Designing a nanobody against a barstar family protein

The starting design is a nanobody that sits against helices and a neighbouring loop of its target, a barstar family protein from Pseudomonadota. Every structure here is computed, and every verdict on binding comes from a modelled interface rather than an experiment.

Target sequence: MEELIKALYYLLWFPGYFGFNWDALYDCLRDLSWIPCQKIVLVHESLPRLPIDDLQVYLEILRDSVLDWVDDDRHEIEVVFRTIDRSVVESLLKN

Starting nanobody: EVQLVESGGGVVQPGGSLRLSCVASRILDDDTLMAWYRQTPGNQRDWLATILNESYIRYADSVKGRFTVSRDNAKNTVYLQMNSLRPEDTALYYCRDLKGNYWGQGTLVTVSS

Backbone model:
């Protein structure tokens, strides 16, 4: 968890007050006011190595963030996974 | 709609081994993500292991190296091989179909001298 959130912190230039937890990630992916680009593409070359319930929380945060920007043209989030990871992703997002 | 039945629990001495089985009422295929959890009284269920296929198998740190998950799709069965058992492994063990979010009823493992 910590390594994943740190990677996102650096890749997306999260603000210095960032708390390095799931709630902070959720809030930052809904803000993005410091990002000059309209579109953000998060490419996953492999699924994060997390306990299965934490991986589920991460995927839910990503899905919710993608959906929340649909009606707001200031930004767009696209999330990409490998085809071989499809069954795991779909299983965990099937709530 | 899917029924999962765990078996193989019992009483074993510390250092012993057990193999748990989880038999599904429907055919399991390589698209069915399956997991093992355990629960002690008064606590939430703890994740132990997840298996999709030979390319995706994950373990909790607490059991890595001691437990091995496997599956036999021809028998509609997922296994949990538990080695080097300790008193802390005493719990009710559940299998879970993560795709449909189905749980079994559990099988009790007691590690006691």
């Amino acid at each position: 968890m910590e390594e994943l959130i740190k990677a996102l912190y650096y890749l997306l230039w999260f603000p210095g007050y960032f708390g390095f937890n799931w709630d902070a990630l959720y809030d930052c992916l809904r803000d993005l006011s410091w990002i000059p680009c309209q579109k953000i593409v998060l490419v996953h070359e492999s699924l994060p190595r997390l306990p299965i319930d934490d991986l589920q929380v991460y995927l839910e945060i990503l899905r919710d963030s993608v959906l929340d920007w649909v009606d707001d043209d200031r930004h767009e989030i696209e999330v990409v996974f490998r085809t071989i990871d499809r069954s795991v992703v779909e299983s965990l997002l099937k709530n | 709609e899917v029924q999962l039945v765990e078996s193989g629990g019992g009483v074993v001495q510390p250092g012993g081994s057990l193999r748990l089985s989880c038999v599904a009422s429907r055919i399991l295929d390589d698209d069915t993500l399956m997991a093992w959890y355990r629960q002690t009284p008064g606590n939430q269920r703890d994740w132990l292991a997840t298996i999709l296929n030979e390319s995706y198998i994950r373990y909790a740190d607490s059991v890595k190296g001691r437990f091995t998950v496997s599956r036999d799709n021809a028998k509609n069965t997922v296994y949990l091989q538990m080695n080097s058992l300790r008193p802390e492994d005493t719990a009710l063990y559940y299998c879970r179909d993560l795709k449909g979010n189905y749980w079994g009823q559990g099988t009790l493992v007691t590690v006691s001298s």

Numbering is sequential along each chain, not by an antibody scheme. The binder's Trp47 and Thr50 rest against target Ile52, while its Leu33, Leu52 and Tyr56 cover the target helix bearing Ser87, Val88, Ser91 and Leu92. Binder Asp31 hydrogen-bonds to target Ser87, binder Tyr37 and Arg96 engage target Asp53, and binder Arg58 lies near the like-charged target Arg49. Each trial swaps binder residues in the incumbent, the best design so far.

Trial 1. How would the binder fare with L33F in CDR1? Result: likely far worse than the incumbent. Leu33 touches target Val88, Ser91 and Leu92, but with phenylalanine the model finds no reliable placement. The rigid ring may not fit this arrangement of the interface.

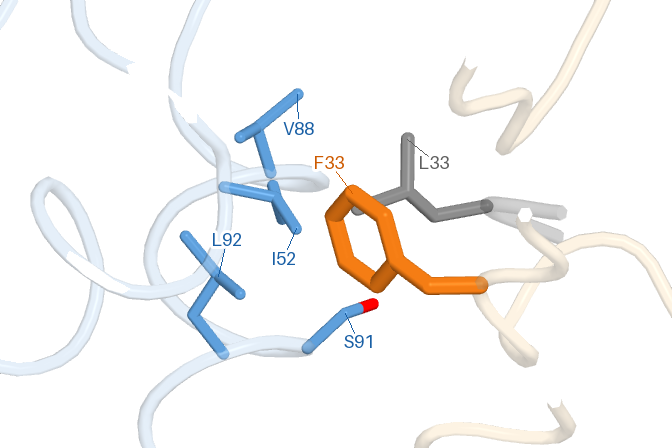
L33F beside target Ile52, Val88, Ser91 and Leu92, with the old side chain gray, the new one orange and target residues blue. Throughout, dashed lines are the polar contacts of just the one model drawn; the description keeps to bonds found in a majority of the models.

Trial 2. Does D31S/Y56M help or harm? Result: it harms predicted binding greatly, leaving the docking uncertain. Asp31's hydrogen bond to target Ser87 and Tyr56's ring against target Val88 are disturbed together, so either could matter.

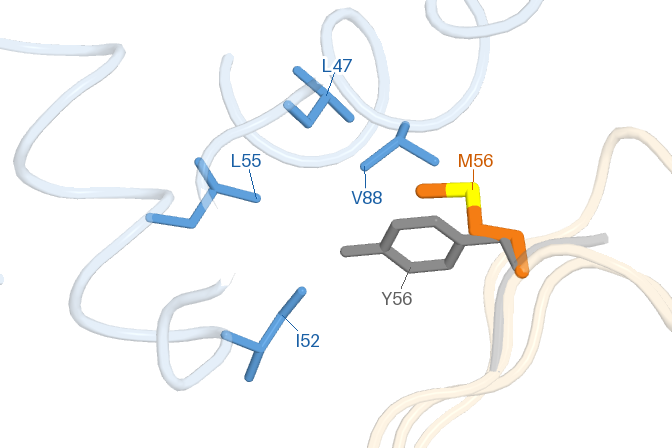
Y56M laid onto the earlier pose, near target Leu47, Ile52, Leu55 and Val88.

Trial 3. What happens to predicted affinity with L33S/T50V/Y56E/R58S? Result: it falls steeply, and no dependable complex emerges. Serine and glutamate put polar groups where Leu33 and Tyr56 cover target Val88, plausibly outweighing any relief from removing Arg58's positive charge.

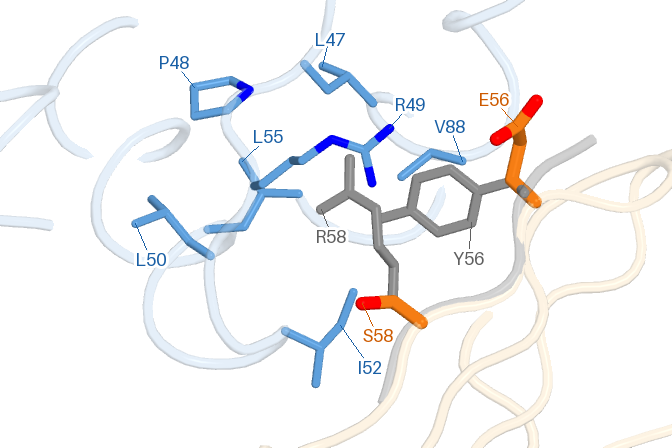
Y56E and R58S laid onto the earlier pose, near target Arg49, Ile52 and Val88.

Trial 4. Is the T50W variant, altered in CDR2, a worse binder than the incumbent? Result: no, it is predicted to be better, and takes over. Threonine reaches only target Ile52, whereas tryptophan spans Ile52 and Val88, probably burying more hydrophobic surface. Binder Tyr56 gains a hydrogen bond to target Asp85, and binder Arg58 one to target Leu47's backbone, although Tyr37 and Arg96 lose their links to target Asp53.

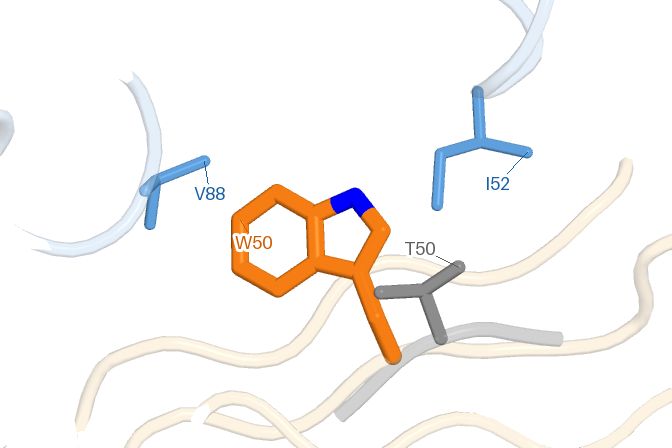
T50W with target Ile52 and Val88.

Trial 5. Does L33I/Y56S/R58N/N101Y push affinity up or down? Result: far down in the prediction, with no trustworthy pose. Serine is probably too short to replace Tyr56 against target Asp85 and Val88, and asparagine may miss the loop backbone that Arg58 holds. With several swaps, the cause stays open.

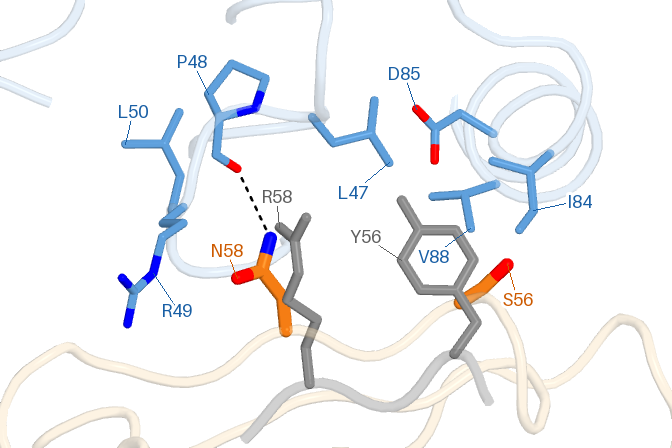
R58N and Y56S near target Leu47, Pro48, Arg49, Asp85 and Val88.

Trial 6. Is D31T/L33F/L52V/Y56Q a gain or a loss? Result: seemingly a large loss in predicted binding. All these positions face the target helix running from Asp85 to Ser91, and with them changed together the model cannot seat the binder convincingly.

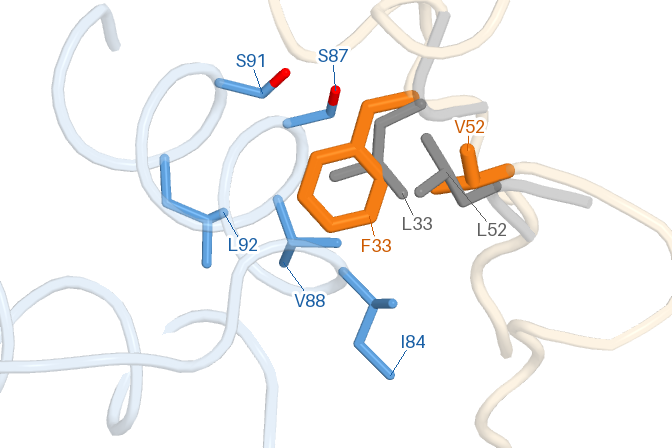
L33F and L52V laid onto the earlier pose, near target Ser87, Val88, Ser91 and Leu92.

Trial 7. How would L33F/L98W fare against the incumbent? Result: likely far worse. Phe33 adds contact with target Ile52 and Leu92. In CDR3, Leu98 touches only target Ile52, while tryptophan also reaches Gln56 and Leu92 and hydrogen-bonds to Asp53. However, the binder shifts, and its Asp31 and Leu52 both leave target Ser87, which may offset those additions.

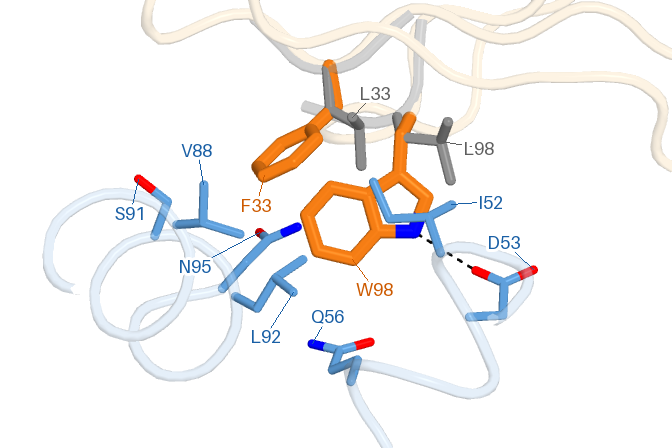
L98W and L33F near target Ile52, Asp53, Gln56 and Leu92, with the old binder laid onto the new pose.

Trial 8. Does R58S alone help or harm? Result: it harms modelled binding severely, and the pose becomes unreliable. Despite its like charge, Arg58 lies against target Arg49 and hydrogen-bonds to the backbone of target Leu47 and Pro48. In this incumbent, that grip seems worth the repulsion.

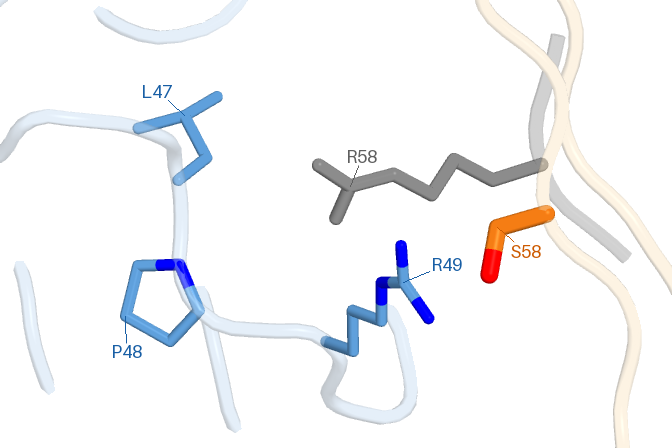
R58S beside target Leu47, Pro48 and Arg49.

Trial 9. How does predicted affinity respond to L33R/L52V/Y56D/L98I? Result: it drops sharply, with no credible docking. Charges replace Leu33 and Tyr56 beside the hydrophobic target Val88, and Asp56 could also repel target Asp85, though neither effect is isolated.

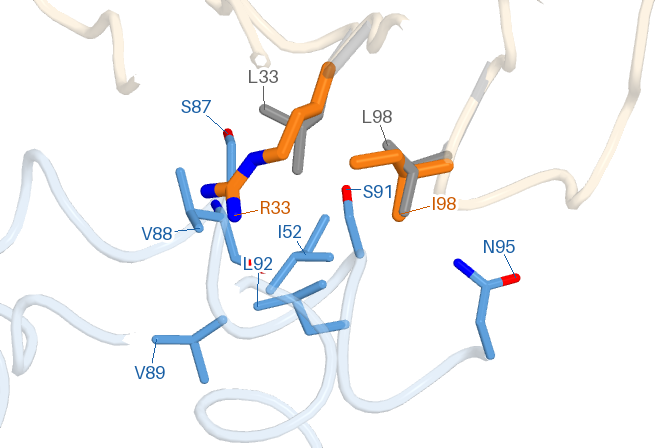
L33R and L98I laid onto the earlier pose, near target Ile52, Val88 and Leu92.

Trial 10. Does D31Y/L52F bind worse than the incumbent? Result: yes, far worse by prediction. Asp31 and Leu52 both meet target Ser87, and with rings at both positions no settled pose appears. Crowding or the loss of Asp31's carboxylate could be responsible.

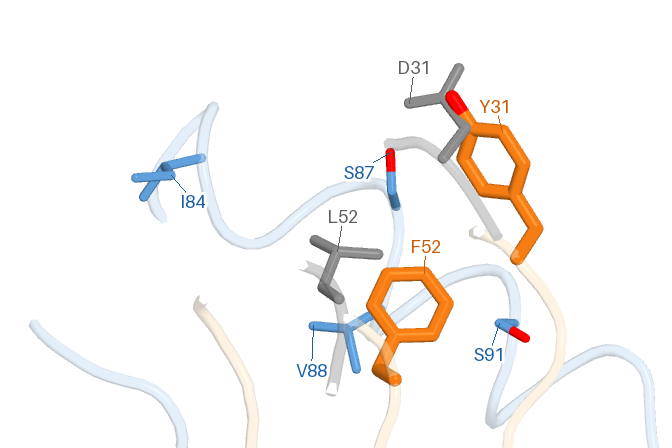
L52F and D31Y near target Ile84, Ser87, Val88 and Ser91.

Trial 11. Does Y59D, in CDR2, move affinity up or down? Result: neither direction, the prediction suggests, so the incumbent stays. Neither tyrosine nor aspartate makes lasting contact with the target here, so the new charge apparently has no partner.

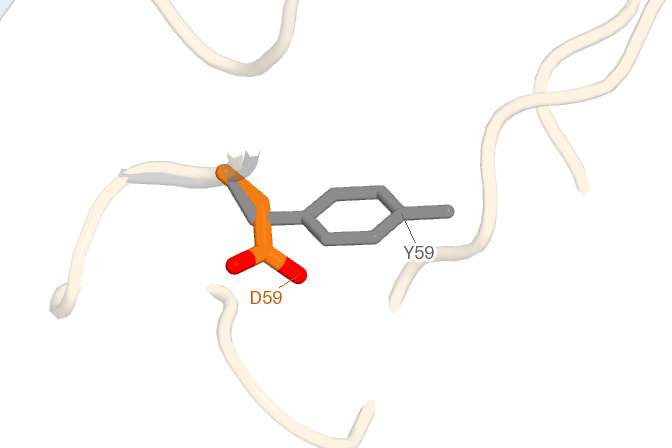
Y59D, with no target residue close enough to draw.

Trial 12. Is L98W by itself a gain or a loss? Result: a large predicted loss. Tryptophan extends from target Ile52 to Asp53, Gln56, Leu92 and Asn95, adding backbone hydrogen bonds. Meanwhile binder Leu33 leaves target Val88, and binder Arg58 loses its bonds to the target loop. The new contacts may come at the expense of older anchors.

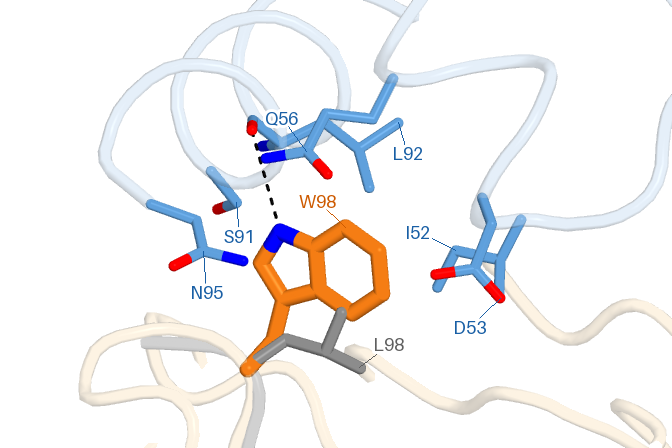
L98W near target Ile52, Asp53, Gln56, Leu92 and Asn95, with the old binder laid onto the new pose.

Trial 13. How would the binder fare with L52F/L98W? Result: likely better, making this the incumbent. Trp98 sits as in trial 12, so the difference lies with L52F. Leucine touches only target Ser87, while phenylalanine also covers Val88 and Ser91, just as binder Leu33 leaves them for target Ile52 and Leu92. The ring plausibly fills that vacancy, even though binder Asp31 loses its bond to target Ser87.

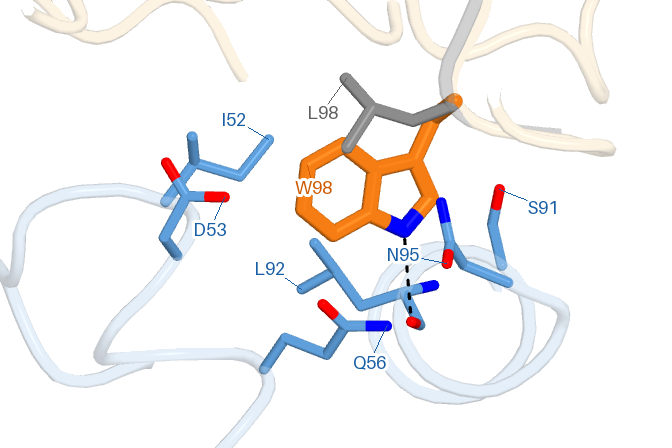
L98W near target Ile52, Asp53, Gln56, Leu92 and Asn95, with the old binder laid onto the new pose.

Trial 14. Does L33V/F52L help or harm? Result: it harms predicted binding badly. Val33 keeps target Ile52 but loses Leu92, and binder Leu52 keeps target Val88 but loses Ser87 and Ser91. Shrinking both side chains probably leaves the helix poorly covered.

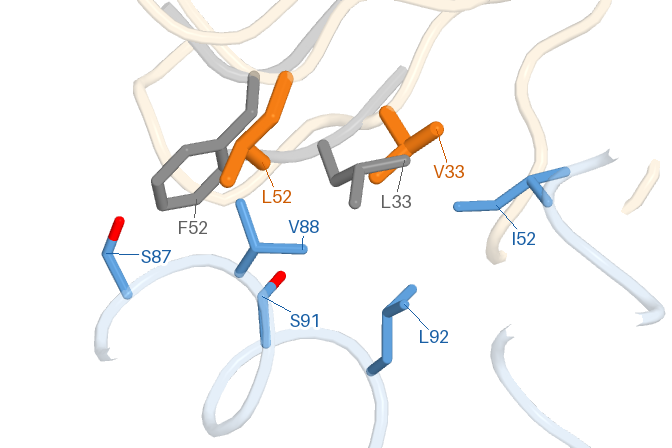
F52L and L33V near target Ile52, Ser87, Val88, Ser91 and Leu92.

Trial 15. What does L33F/N53D/R58S/Y59D do to predicted affinity? Result: it rises, and all the swaps carry forward. Phe33 adds target Val88 and Ser91 to leucine's Ile52 and Leu92. Ser58 only grazes the target loop, while Asp59 now forms a salt bridge and backbone hydrogen bond with target Arg49. Binder position 53 stays out of contact. Removing Arg58 may let Asp59 reach its partner, but no swap can be credited individually. L33F and R58S each lost alone earlier, so context evidently matters.

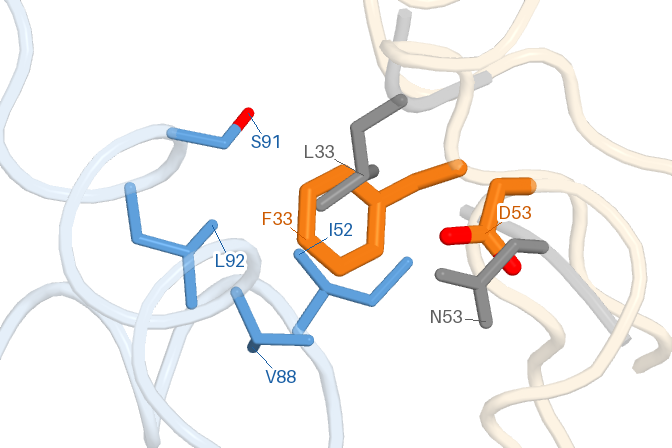
L33F and N53D, with target Ile52, Val88, Ser91 and Leu92.

Trial 16. Is W50T/S58N worse than the incumbent? Result: yes, it is expected to bind far worse. Trp50 lies against target Pro51, Ile52 and Leu55 and hydrogen-bonds to target Leu50's backbone, whereas threonine keeps only Ile52. Asn58 picks up a bond to that backbone, but binder Tyr56 loses target Asp85 and binder Trp47 loses target Arg49.

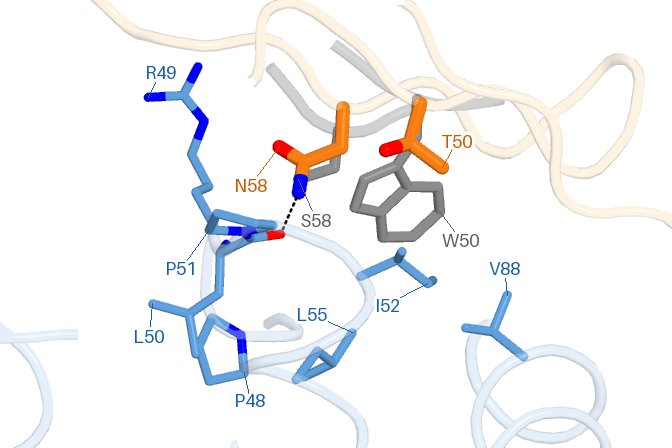
W50T and S58N near target Arg49, Leu50, Pro51, Ile52 and Leu55.

Trial 17. Does W50T alone push affinity up or down? Result: down in the prediction, though less steeply than in trial 16. Threonine again keeps only target Ile52, and binder Tyr56 again leaves target Asp85. The indole therefore seems both to fill space and to position its neighbour, while S58N apparently deepens the loss.

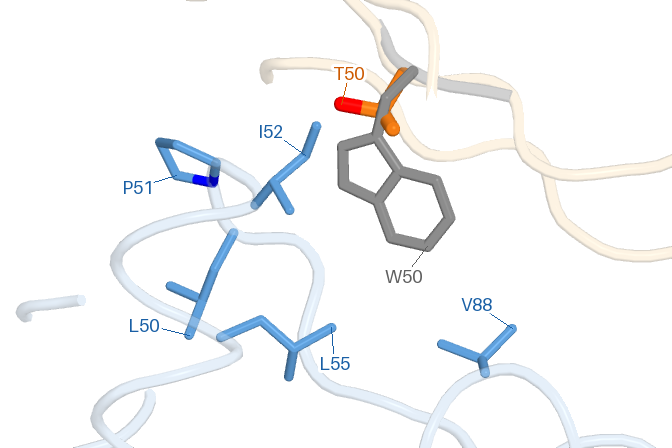
W50T near target Leu50, Pro51, Ile52, Leu55 and Val88.

Trial 18. Is F33L/Y56R/S58V/W98H a gain or a loss? Result: seemingly a heavy loss in modelled binding. Arg56 forms a salt bridge with target Asp85 but approaches target Arg82, and Val58 touches target Arg49. Leu33 gives up target Val88 and Ser91, and His98 gives up target Leu92 while hydrogen-bonding to Asp53 and Gln56. The polar additions probably fail to repay the lost packing.

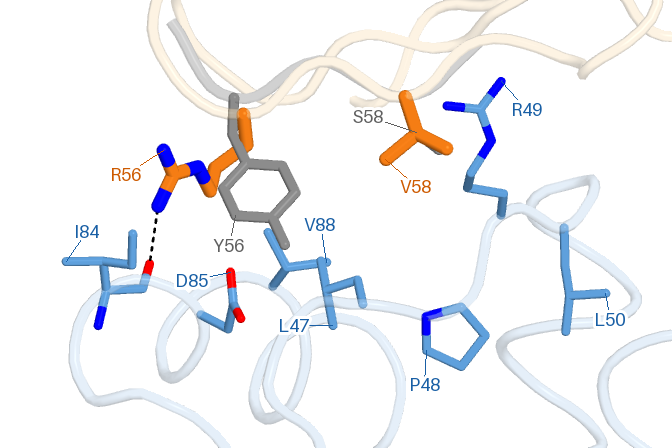
Y56R and S58V near target Leu47, Arg49, Ile84, Asp85 and Val88.

The best design overall comes from trial 15 and carries L33F/T50W/L52F/N53D/R58S/Y59D/L98W. It has a confidently modelled interface and is predicted to bind far better than the start.

Final nanobody: EVQLVESGGGVVQPGGSLRLSCVASRILDDDTFMAWYRQTPGNQRDWLAWIFDESYISDADSVKGRFTVSRDNAKNTVYLQMNSLRPEDTALYYCRDWKGNYWGQGTLVTVSS

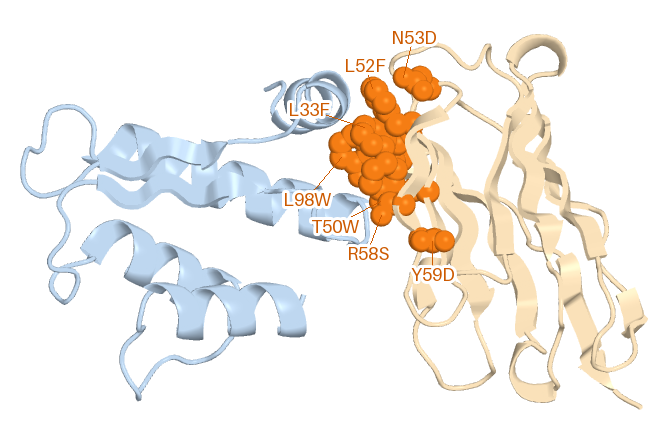
The whole final complex, with the target pale blue, the binder pale orange and side chains that differ from the start as orange spheres.

What does this target want? The predictions favor aromatic side chains over its hydrophobic patch around Ile52, Val88 and Leu92. Binder Trp50 has the clearest support, joined by Phe52 and Trp98 as a pair, with Phe33 fitting once those are present. Binder Tyr56 supplies both a ring for target Val88 and a hydrogen bond to target Asp85.

Around that core, the favored design matches charges: binder Asp59 and Asp61 with target Arg49, binder Arg96 with target Asp53, and binder Asp31 with target Lys94. A small residue at binder position 58 suits it in the company of Asp59. The predictions argue against shrinking the core rings, placing charges against target Val88, and assuming that a swap behaves the same way when its neighbours change.